The target is a YcgL domain-containing protein from Rhodanobacteraceae: MIAMHCYVYASLRKADSYLWLARRDAFELLPADLATLLGQLRFALEVDLDEHRRLPLEDARHVLANLRERGWHLQLPPTEGLAGHQPDYHRGPRGDSTH

The starting antibody Fv, numbered sequentially along each chain, is: VH: EVQLVESGGGLVQPGGSLRLSCAASGFTFSDYWMNWVRQAPGKGLEWVGEIRIKLQKYTTHYAESVKGRFTISRDDSKNSLYLQMNSLKTEDTAVYYCARILQGFFDLFGGRIEPDPWGQGTTVTVSS VL: DIVMTQTPLSLSVTPGQPASISCKSSQSLRFSEDHTFLNWVLQKPGQSPQRLIYEVSNRDSGVPDRFSGSGSGTDFTLKISRVEAEDVGVYYCMQLYKRITFGQGTKLEIK

Backbone model:
């Protein structure tokens, strides 16, 4: 599988939340509700991603699948909710470690 | 409470122009895509178009039936949505609604179900 | 454009009896394993449209449990287990997968 060049943005509204895009500034790909949730975004970094790259809190294969299928991947922080469970569709790189 | 109020409807001749307004209150207007939907007398609902948010450069999309004749704009500082209608035809006769329409990703909002408010509508009649 | 086809276009129902409305889309409305962008909207006489069901089967706030939605991909159904007088109006299926399109509407009347 070929490495994909990715563009990562930090949400200024939702702490520790990141948007991965397959194309720079392709915010037109976001569904309405997700664009509303994320608010203002700040460009953070570019990443060359392949399926073997180790990410702190993400599975690179899952990120690549999302980017290929719809052009974006949403990375949200771990929730402090019931037993620290997170929704299946995302994980943040690192949330506040305080418990 | 969330409210949308349309205005600017009226009687106009074919080939004429009209500008509709929608005043929003009770929510952060700038965070949401907005839509125009119309309903011809005795007919069903027809989507007219959308305008997106600043992050998405306020891009607009239109139904084929109005493309090139209608322009949607917004002024986030005034919580207002607009529909400029040019080259009006008799088939444009309808009640025009502004609406906030969500796809339903409510699990990302902590399970809180947000409403899809619609205005009361403003009537446009295009007649010779 | 995604075409939404409703059947029937008109229903006349005795109070207390069930009603069923079918909606078919010209292409799949499935966005992901967890999300299918098909809503049902009700317009009561003299009123603006209101959301009734979101994402195929989820009742909006305040919607009675006699309303149920079901379906997959391209074929969807709205059922009312026992029709009441307050249910009168026009029912639209509505896709939000790509832009927005509505079905033709189904007018529900009490006979």
């Amino acid at each position: 599988m070929i490495a994909m060049h990715c563009y990562v943005y930090a949400s200024l509204r939702k702490a520790d939340s990141y948007l991965w895009l397959a194309r720079r500034d392709a915010f037109e790909l976001l569904p309405a509700d997700l664009a509303t949730l994320l608010g203002q975004l700040r460009f953070a970094l570019e990443v060359d991603l392949d399926e073997h790259r180790r990410l702190p809190l993400e599975d690179a294969r899952h990120v690549l699948a999302n980017l290929r299928e719809r052009g974006w991947h949403l990375q949200l922080p771990p929730t402090e909710g019931l037993a620290g469970h997170q929704p299946d569709y995302h994980r943040g790189p690192r949330g506040d470690s305080t418990h | 409470e969330v409210q949308l109020v349309e205005s600017g409807g009226g009687l106009v001749q074919p080939g004429g122009s009209l500008r509709l307004s929608c005043a929003a209150s009770g929510f952060t207007f700038s965070d949401y895509w907005m839509n125009w939907v119309r309903q011809a007398p005795g007919k069903g609902l027809e989507w007219v178009g959308e305008i997106r948010i600043k992050l998405q450069k306020y891009t607009t999309h239109y139904a084929e039936s109005v493309k090139g004749r209608f322009t949607i704009s917004r002024d986030d500082s005034k919580n207002s949505l607009y529909l400029q209608m040019n080259s009006l035809k008799t088939e444009d006769t309808a009640v025009y609604y502004c609406a906030r329409i969500l796809q339903g990703f409510f699990d990302l909002f902590g399970g809180r179900i947000e409403p899809d408010p619609w205005g009361q509508g403003t009537t446009v009649t295009v007649s010779s | 454009d995604i075409v939404m086809t409703q059947t029937p276009l008109s229903l006349s129902v005795t109070p207390g009896q069930p009603a069923s409305i079918s909606c078919k889309s010209s292409q799949s409305l499935r966005f992901s394993e967890d999300h299918t962008f098909l809503n049902w909207v009700l317009q009561k006489p003299g009123q603006s449209p209101q959301r009734l069901i979101y994402e195929v089967s989820n009742r909006d706030s305040g919607v009675p449990d006699r309303f149920s939605g079901s379906g997959s991909g391209t074929d969807f159904t709205l059922k009312i287990s026992r029709v009441e007088a307050e249910d009168v109006g026009v029912y639209y299926c509505m896709q939000l997968y790509k832009r927005i399109t509505f079905g033709q509407g189904t007018k529900l009347e009490i006979k």

Every structure and change in binding described here is computed, not measured.

What impact does heavy G104S have on binding strength?

Prediction: Modelled binding strength falls sharply. Heavy G104, in CDR-H3, makes a backbone hydrogen bond to target D33, and the serine variant cannot be placed reliably. The loop may need glycine's small size or flexibility here. The starting design remains the reference, the best so far and the basis for the next variant.

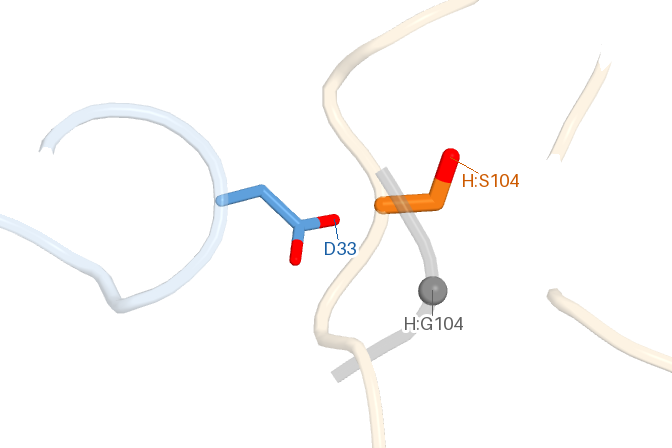
Heavy G104S beside target D33, with the old side chain gray, the new one orange and the target blue. Dashes in these pictures mark polar contacts in a single prediction; the discussion ignores those that don't recur across predictions.

What happens if we go with heavy D31G+L55R+G104Q+D107N?

Prediction: Binding is expected to get much weaker. In the reference, heavy D31 forms a salt bridge with target R13, heavy L55 rests against target F27 and L41, and heavy D107 grazes target Y89. The variant has no dependable pose. A lost charge pair, arginine in a hydrophobic spot or the replaced glycine could each be responsible.

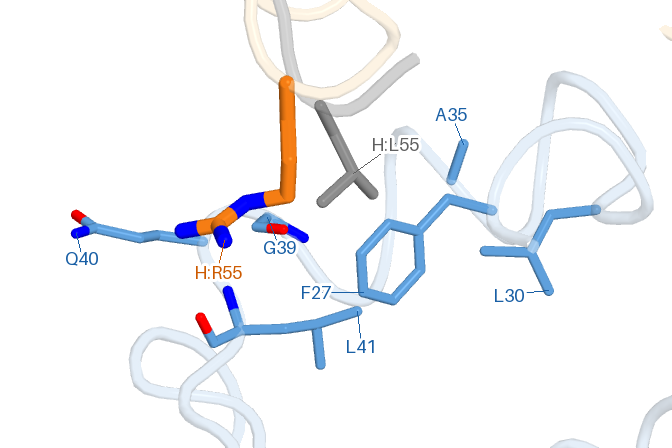
Heavy L55R laid onto the reference pose, near target F27, A35 and L41.

How does heavy Y32F+W33L+I53V+G104A affect affinity?

Prediction: Computed affinity decreases. Heavy Y32 originally lies against target T36, heavy W33 against target P31 and A32, and heavy I53 against target A35. Trimming these side chains may loosen the fit along the target helix, but the glycine changes too, and the variant's uncertain placement leaves the cause open.

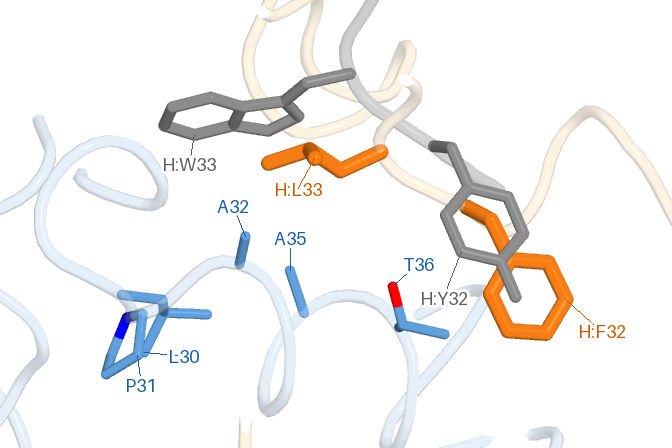
Heavy W33L+Y32F near target P31, A32 and T36.

Is the heavy Q56M variant a weaker or stronger partner?

Prediction: Much weaker, as modelled. Heavy Q56, in CDR-H2, hydrogen-bonds to the backbone of target F27 and L30. Methionine has similar reach but no amide to make those bonds, which may be why no convincing pose emerges.

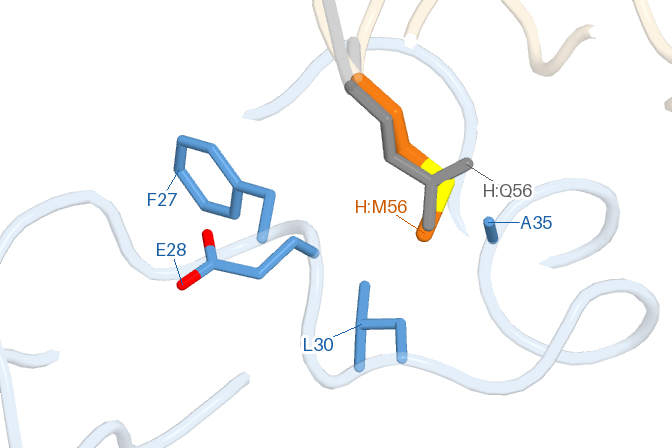
Heavy Q56M laid onto the reference pose, near target F27, E28 and L30.

Can you identify the impact of heavy Y32R+L55M+L102F+G104Y?

Prediction: Expected binding strength drops steeply. The original residues meet target T36, F27, L41 and D33, while their replacements cannot be located with confidence. Heavy L102 and G104 both contact target D33, so aromatic rings there may crowd it, though no mutation is isolated.

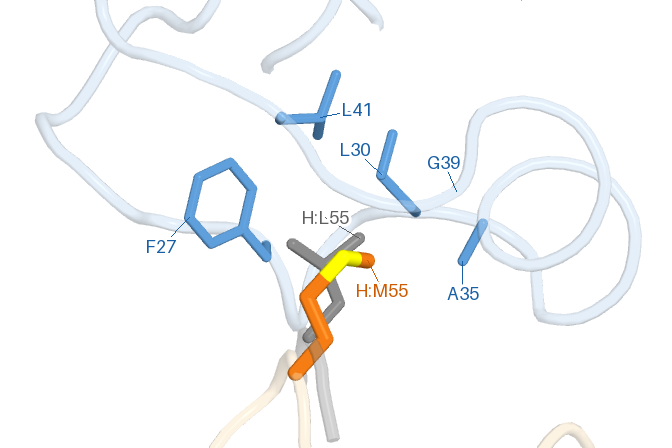
Heavy L55M near target F27, L30 and L41.

What happens to binding with heavy F105Y?

Prediction: Modelled binding gets weaker. Heavy F105 leans on target P31 and D33, and its backbone hydrogen-bonds to that aspartate. The tyrosine variant's pose is uncertain, but its added hydroxyl may be a poor fit beside the nonpolar proline.

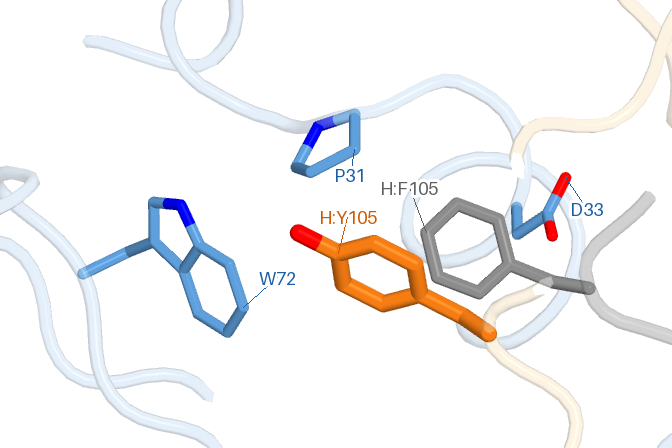
Heavy F105Y near target P31, D33 and W72.

What effect does heavy D31S+L102G+G104S+L108N have on affinity?

Prediction: Computed affinity decreases greatly. The variant gives up the charge that pairs with target R13 and the leucine, heavy L108, that nestles against target L34, L37 and Y89. No trustworthy pose results. Heavy G104S is already damaging alone, so we learn little about its companions.

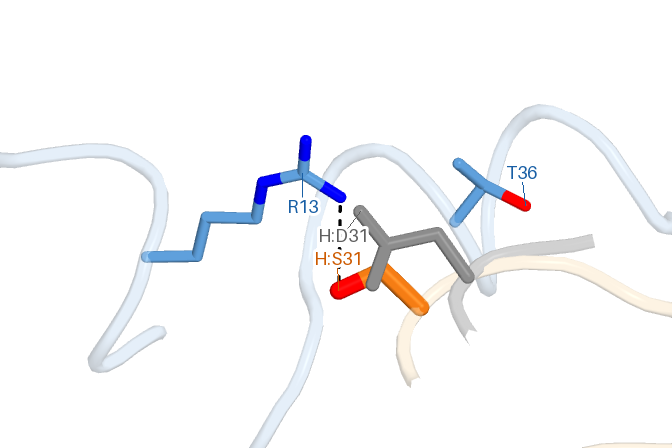
Heavy D31S near target R13 and T36.

Does heavy Q103Y make a weaker or stronger partner?

Prediction: A far weaker one is expected. Heavy Q103 touches target P31, hydrogen-bonds to the backbone of target A32 and uses its own backbone to bond to target D33. A rigid ring probably cannot fit where the slender glutamine does, although the new arrangement is unresolved.

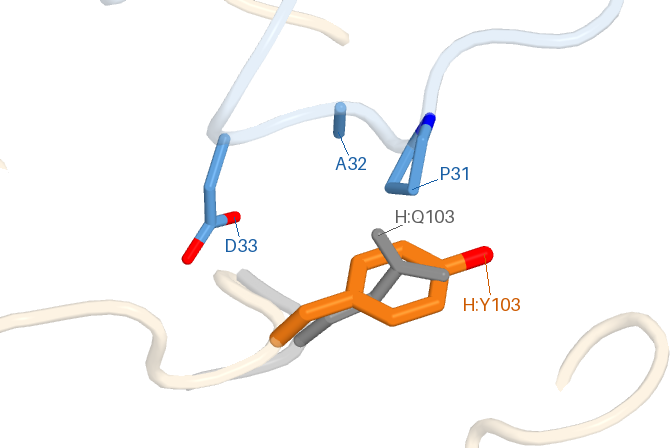
Heavy Q103Y near target P31, A32 and D33.

What does heavy G104Y alone do to binding strength?

Prediction: Modelled strength falls a long way. The glycine's backbone bond to target D33 gives way to an uncertain pose. Both small serine and large tyrosine fare badly alone, suggesting that this position tolerates little beyond glycine.

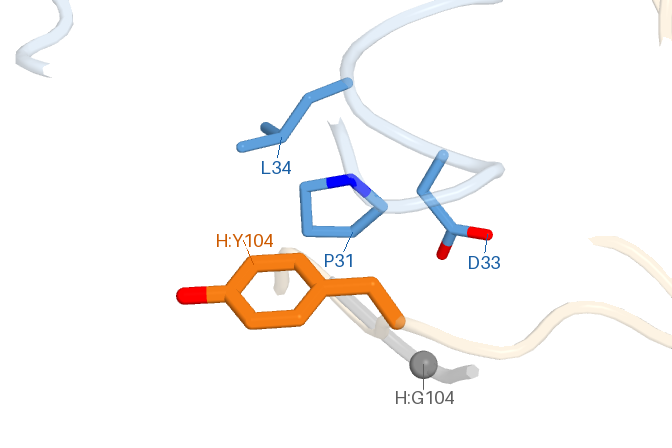
Heavy G104Y laid onto the reference pose, near target P31, D33 and L34.

What happens if we go with heavy W33A+L102G+F105L+F106W?

Prediction: Computed binding improves greatly. Heavy A33 only brushes target A32 and T36, where tryptophan pressed on target P31 and A32, and heavy G102 scarcely reaches target D33. Heavy L105 keeps both the packing and the backbone bond to that aspartate. Heavy W106, like the phenylalanine before it, makes no lasting contact.

The pose shifts. Heavy R52 moves its hydrogen bond from the backbone of target E28 to that of L30 and settles against target A32. Heavy L55 gains target A35, while heavy F109 leaves target D33. Smaller side chains may let the loops seat better, but no single mutation can take the credit. All four carry forward in the new reference.

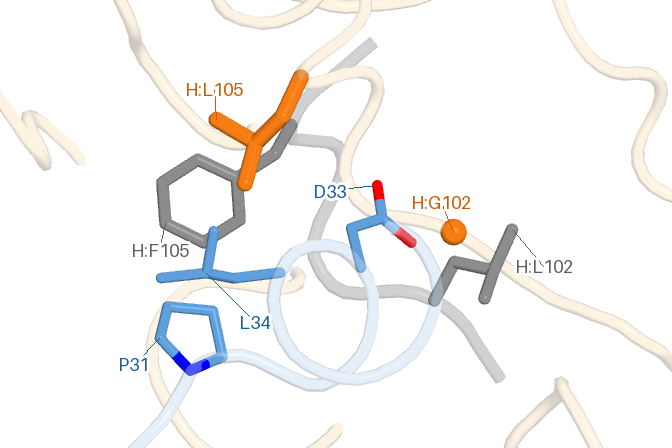
Heavy F105L+L102G near target P31, D33 and L34.

How does heavy A33F+Q103Y+G104S+F109L affect affinity?

Prediction: Expected affinity decreases sharply. In the reference, heavy Q103 and G104 hydrogen-bond to target D33, heavy F109 lies on target L37, and heavy A33 skims the helix. The variant finds no reliable placement. Heavy Q103Y and G104S each hurt the starting design, making them likely causes here.

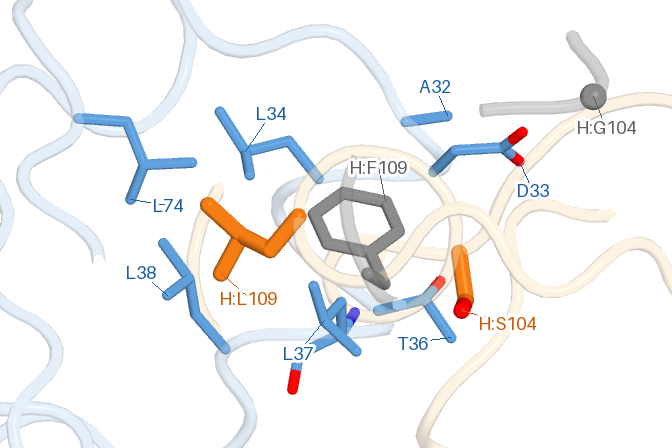
Heavy F109L+G104S laid onto the reference pose, near target D33, L37 and L38.

Is the heavy D107E variant a weaker or stronger partner?

Prediction: Apparently neither, as modelled binding is about the same. Neither acid holds a steady contact with the target, which may explain why the extra length matters little. Heavy Q103 loses a hydrogen bond to the backbone of target D33 at no evident cost. The mutation is not kept.

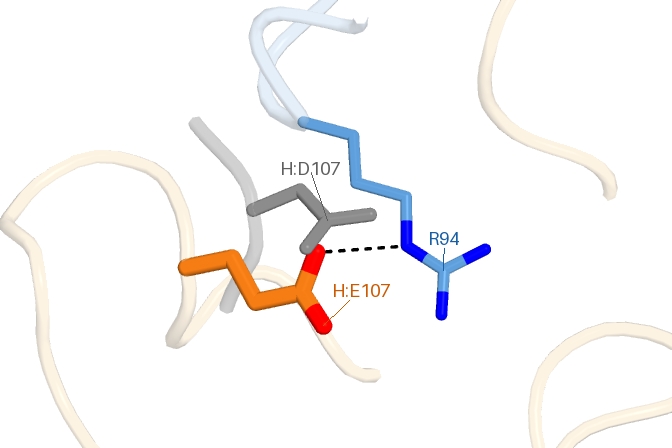
Heavy D107E near target R94, with the reference binder laid onto the new pose.

What impact does heavy R52N have on binding strength?

Prediction: Computed strength drops markedly. Heavy R52 reaches the backbone of target L30 and lies along target A32. Asparagine is probably too short to do the same, and the variant cannot be positioned with confidence.

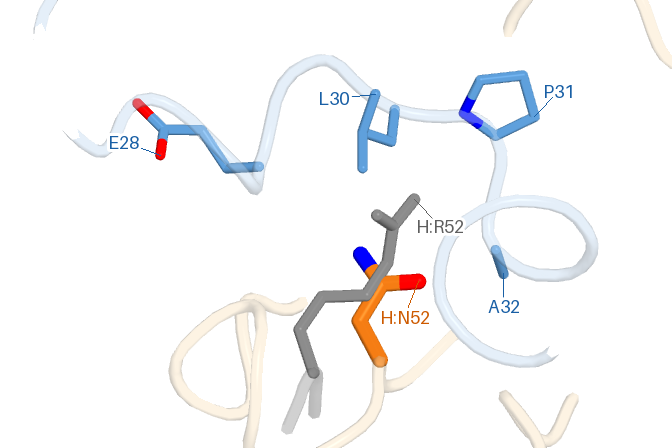
Heavy R52N near target E28, L30 and A32.

What happens to binding with heavy I113P?

Prediction: It is expected to improve. Neither residue at this CDR-H3 position makes a lasting target contact. Elsewhere, however, heavy K57 gains a salt bridge with target E28, and heavy F109 gains packing against target S17 and L74. Proline restricts the backbone and may hold the loop in a more suitable shape. Heavy I113P joins the reference.

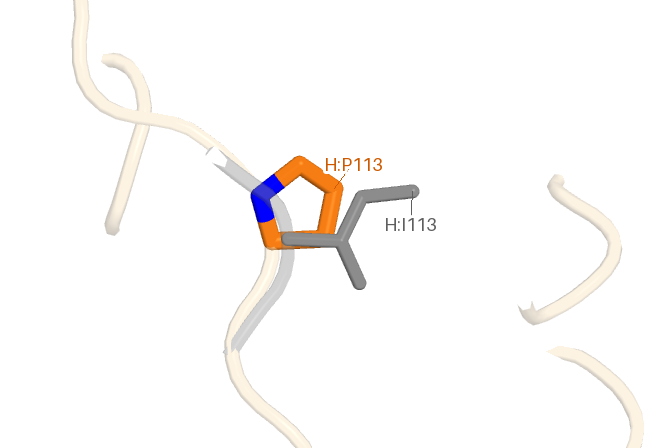
Heavy I113P, with the earlier binder laid onto the new pose and no target residue close enough to draw.

What effect does heavy L105E have on affinity?

Prediction: Modelled affinity decreases greatly. Heavy L105 sits against target P31 and D33, with a backbone bond to the latter, whereas glutamate merely grazes target R94. The pose shifts, and heavy F109 loses target S17. Repulsion from target D33 and lost nonpolar packing are plausible reasons.

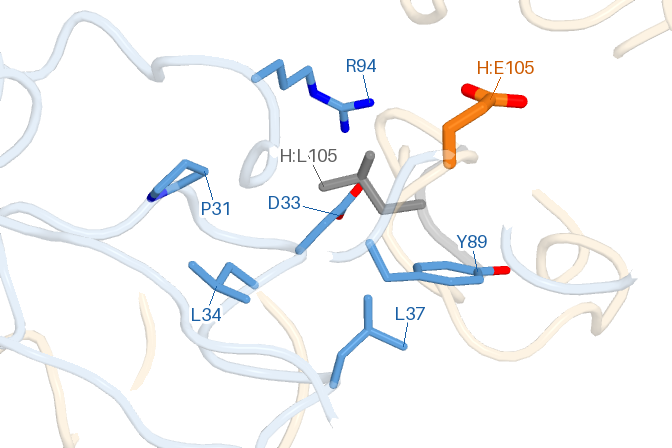
Heavy L105E with target P31, D33 and R94.

Is heavy G102A+L105H with light R30N+E33A a weaker or stronger partner?

Prediction: Weaker, as computed. Heavy H105 loses the leucine's hold on target P31 and D33, and heavy W106 moves onto those residues in a shifted pose. Heavy Q103 stops packing against target D33, and heavy F109 loses target S17 and L38. Heavy position 102 still only brushes target D33, and light position 30 still has no steady contact. Light E33A removes a like charge near target D88 and adds contact with target P87, but any benefit is hidden in the combination. The reference stands.

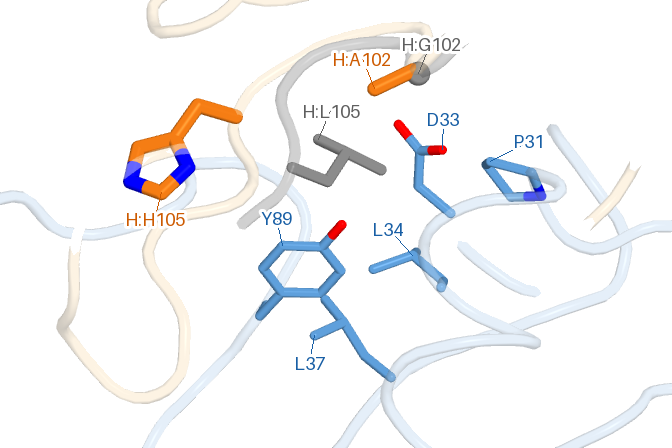
Heavy L105H+G102A with target P31, D33 and L34.

The best design overall carries heavy W33A+L102G+F105L+F106W+I113P and is predicted to bind far better than the start, with a confidently modelled interface: VH: EVQLVESGGGLVQPGGSLRLSCAASGFTFSDYAMNWVRQAPGKGLEWVGEIRIKLQKYTTHYAESVKGRFTISRDDSKNSLYLQMNSLKTEDTAVYYCARIGQGLWDLFGGRPEPDPWGQGTTVTVSS VL: DIVMTQTPLSLSVTPGQPASISCKSSQSLRFSEDHTFLNWVLQKPGQSPQRLIYEVSNRDSGVPDRFSGSGSGTDFTLKISRVEAEDVGVYYCMQLYKRITFGQGTKLEIK

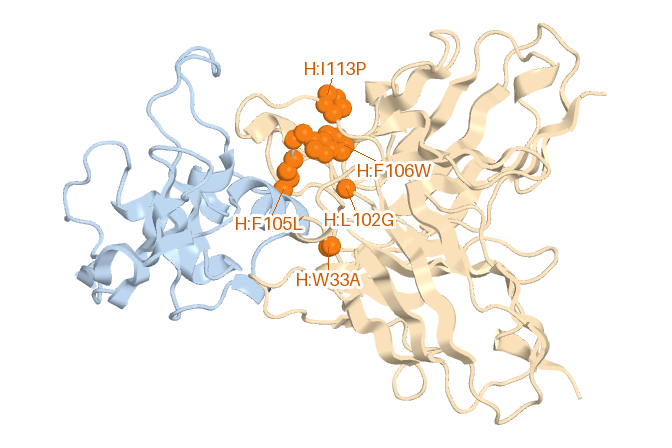
The whole final complex, with the target pale blue, the binder pale orange and side chains that differ from the start as orange spheres.

So what does this target want from a binder? The predictions favor a CDR-H3 whose backbone at heavy 103 to 105 grips target D33, with glutamine at 103, glycine at 104 and a nonpolar side chain such as leucine at 105. In CDR-H2, they favor long hydrogen-bonding side chains, heavy R52 and Q56, that reach the backbone of target L30 and F27.

Around this core, the modelled interface uses hydrophobic heavy L55 against target F27, A35 and L41, and heavy L108 and F109 around target L37. Heavy D31 and K57 pair with target R13 and E28. None of these supporting positions is tested alone. Proline is favored at heavy 113, while small residues at heavy 33 and 102 are supported only as part of a combination.

The predictions argue against adding a side chain at heavy 104, putting tyrosine at heavy 103, placing an acid or polar ring at heavy 105, shortening heavy R52 or removing the amide of heavy Q56.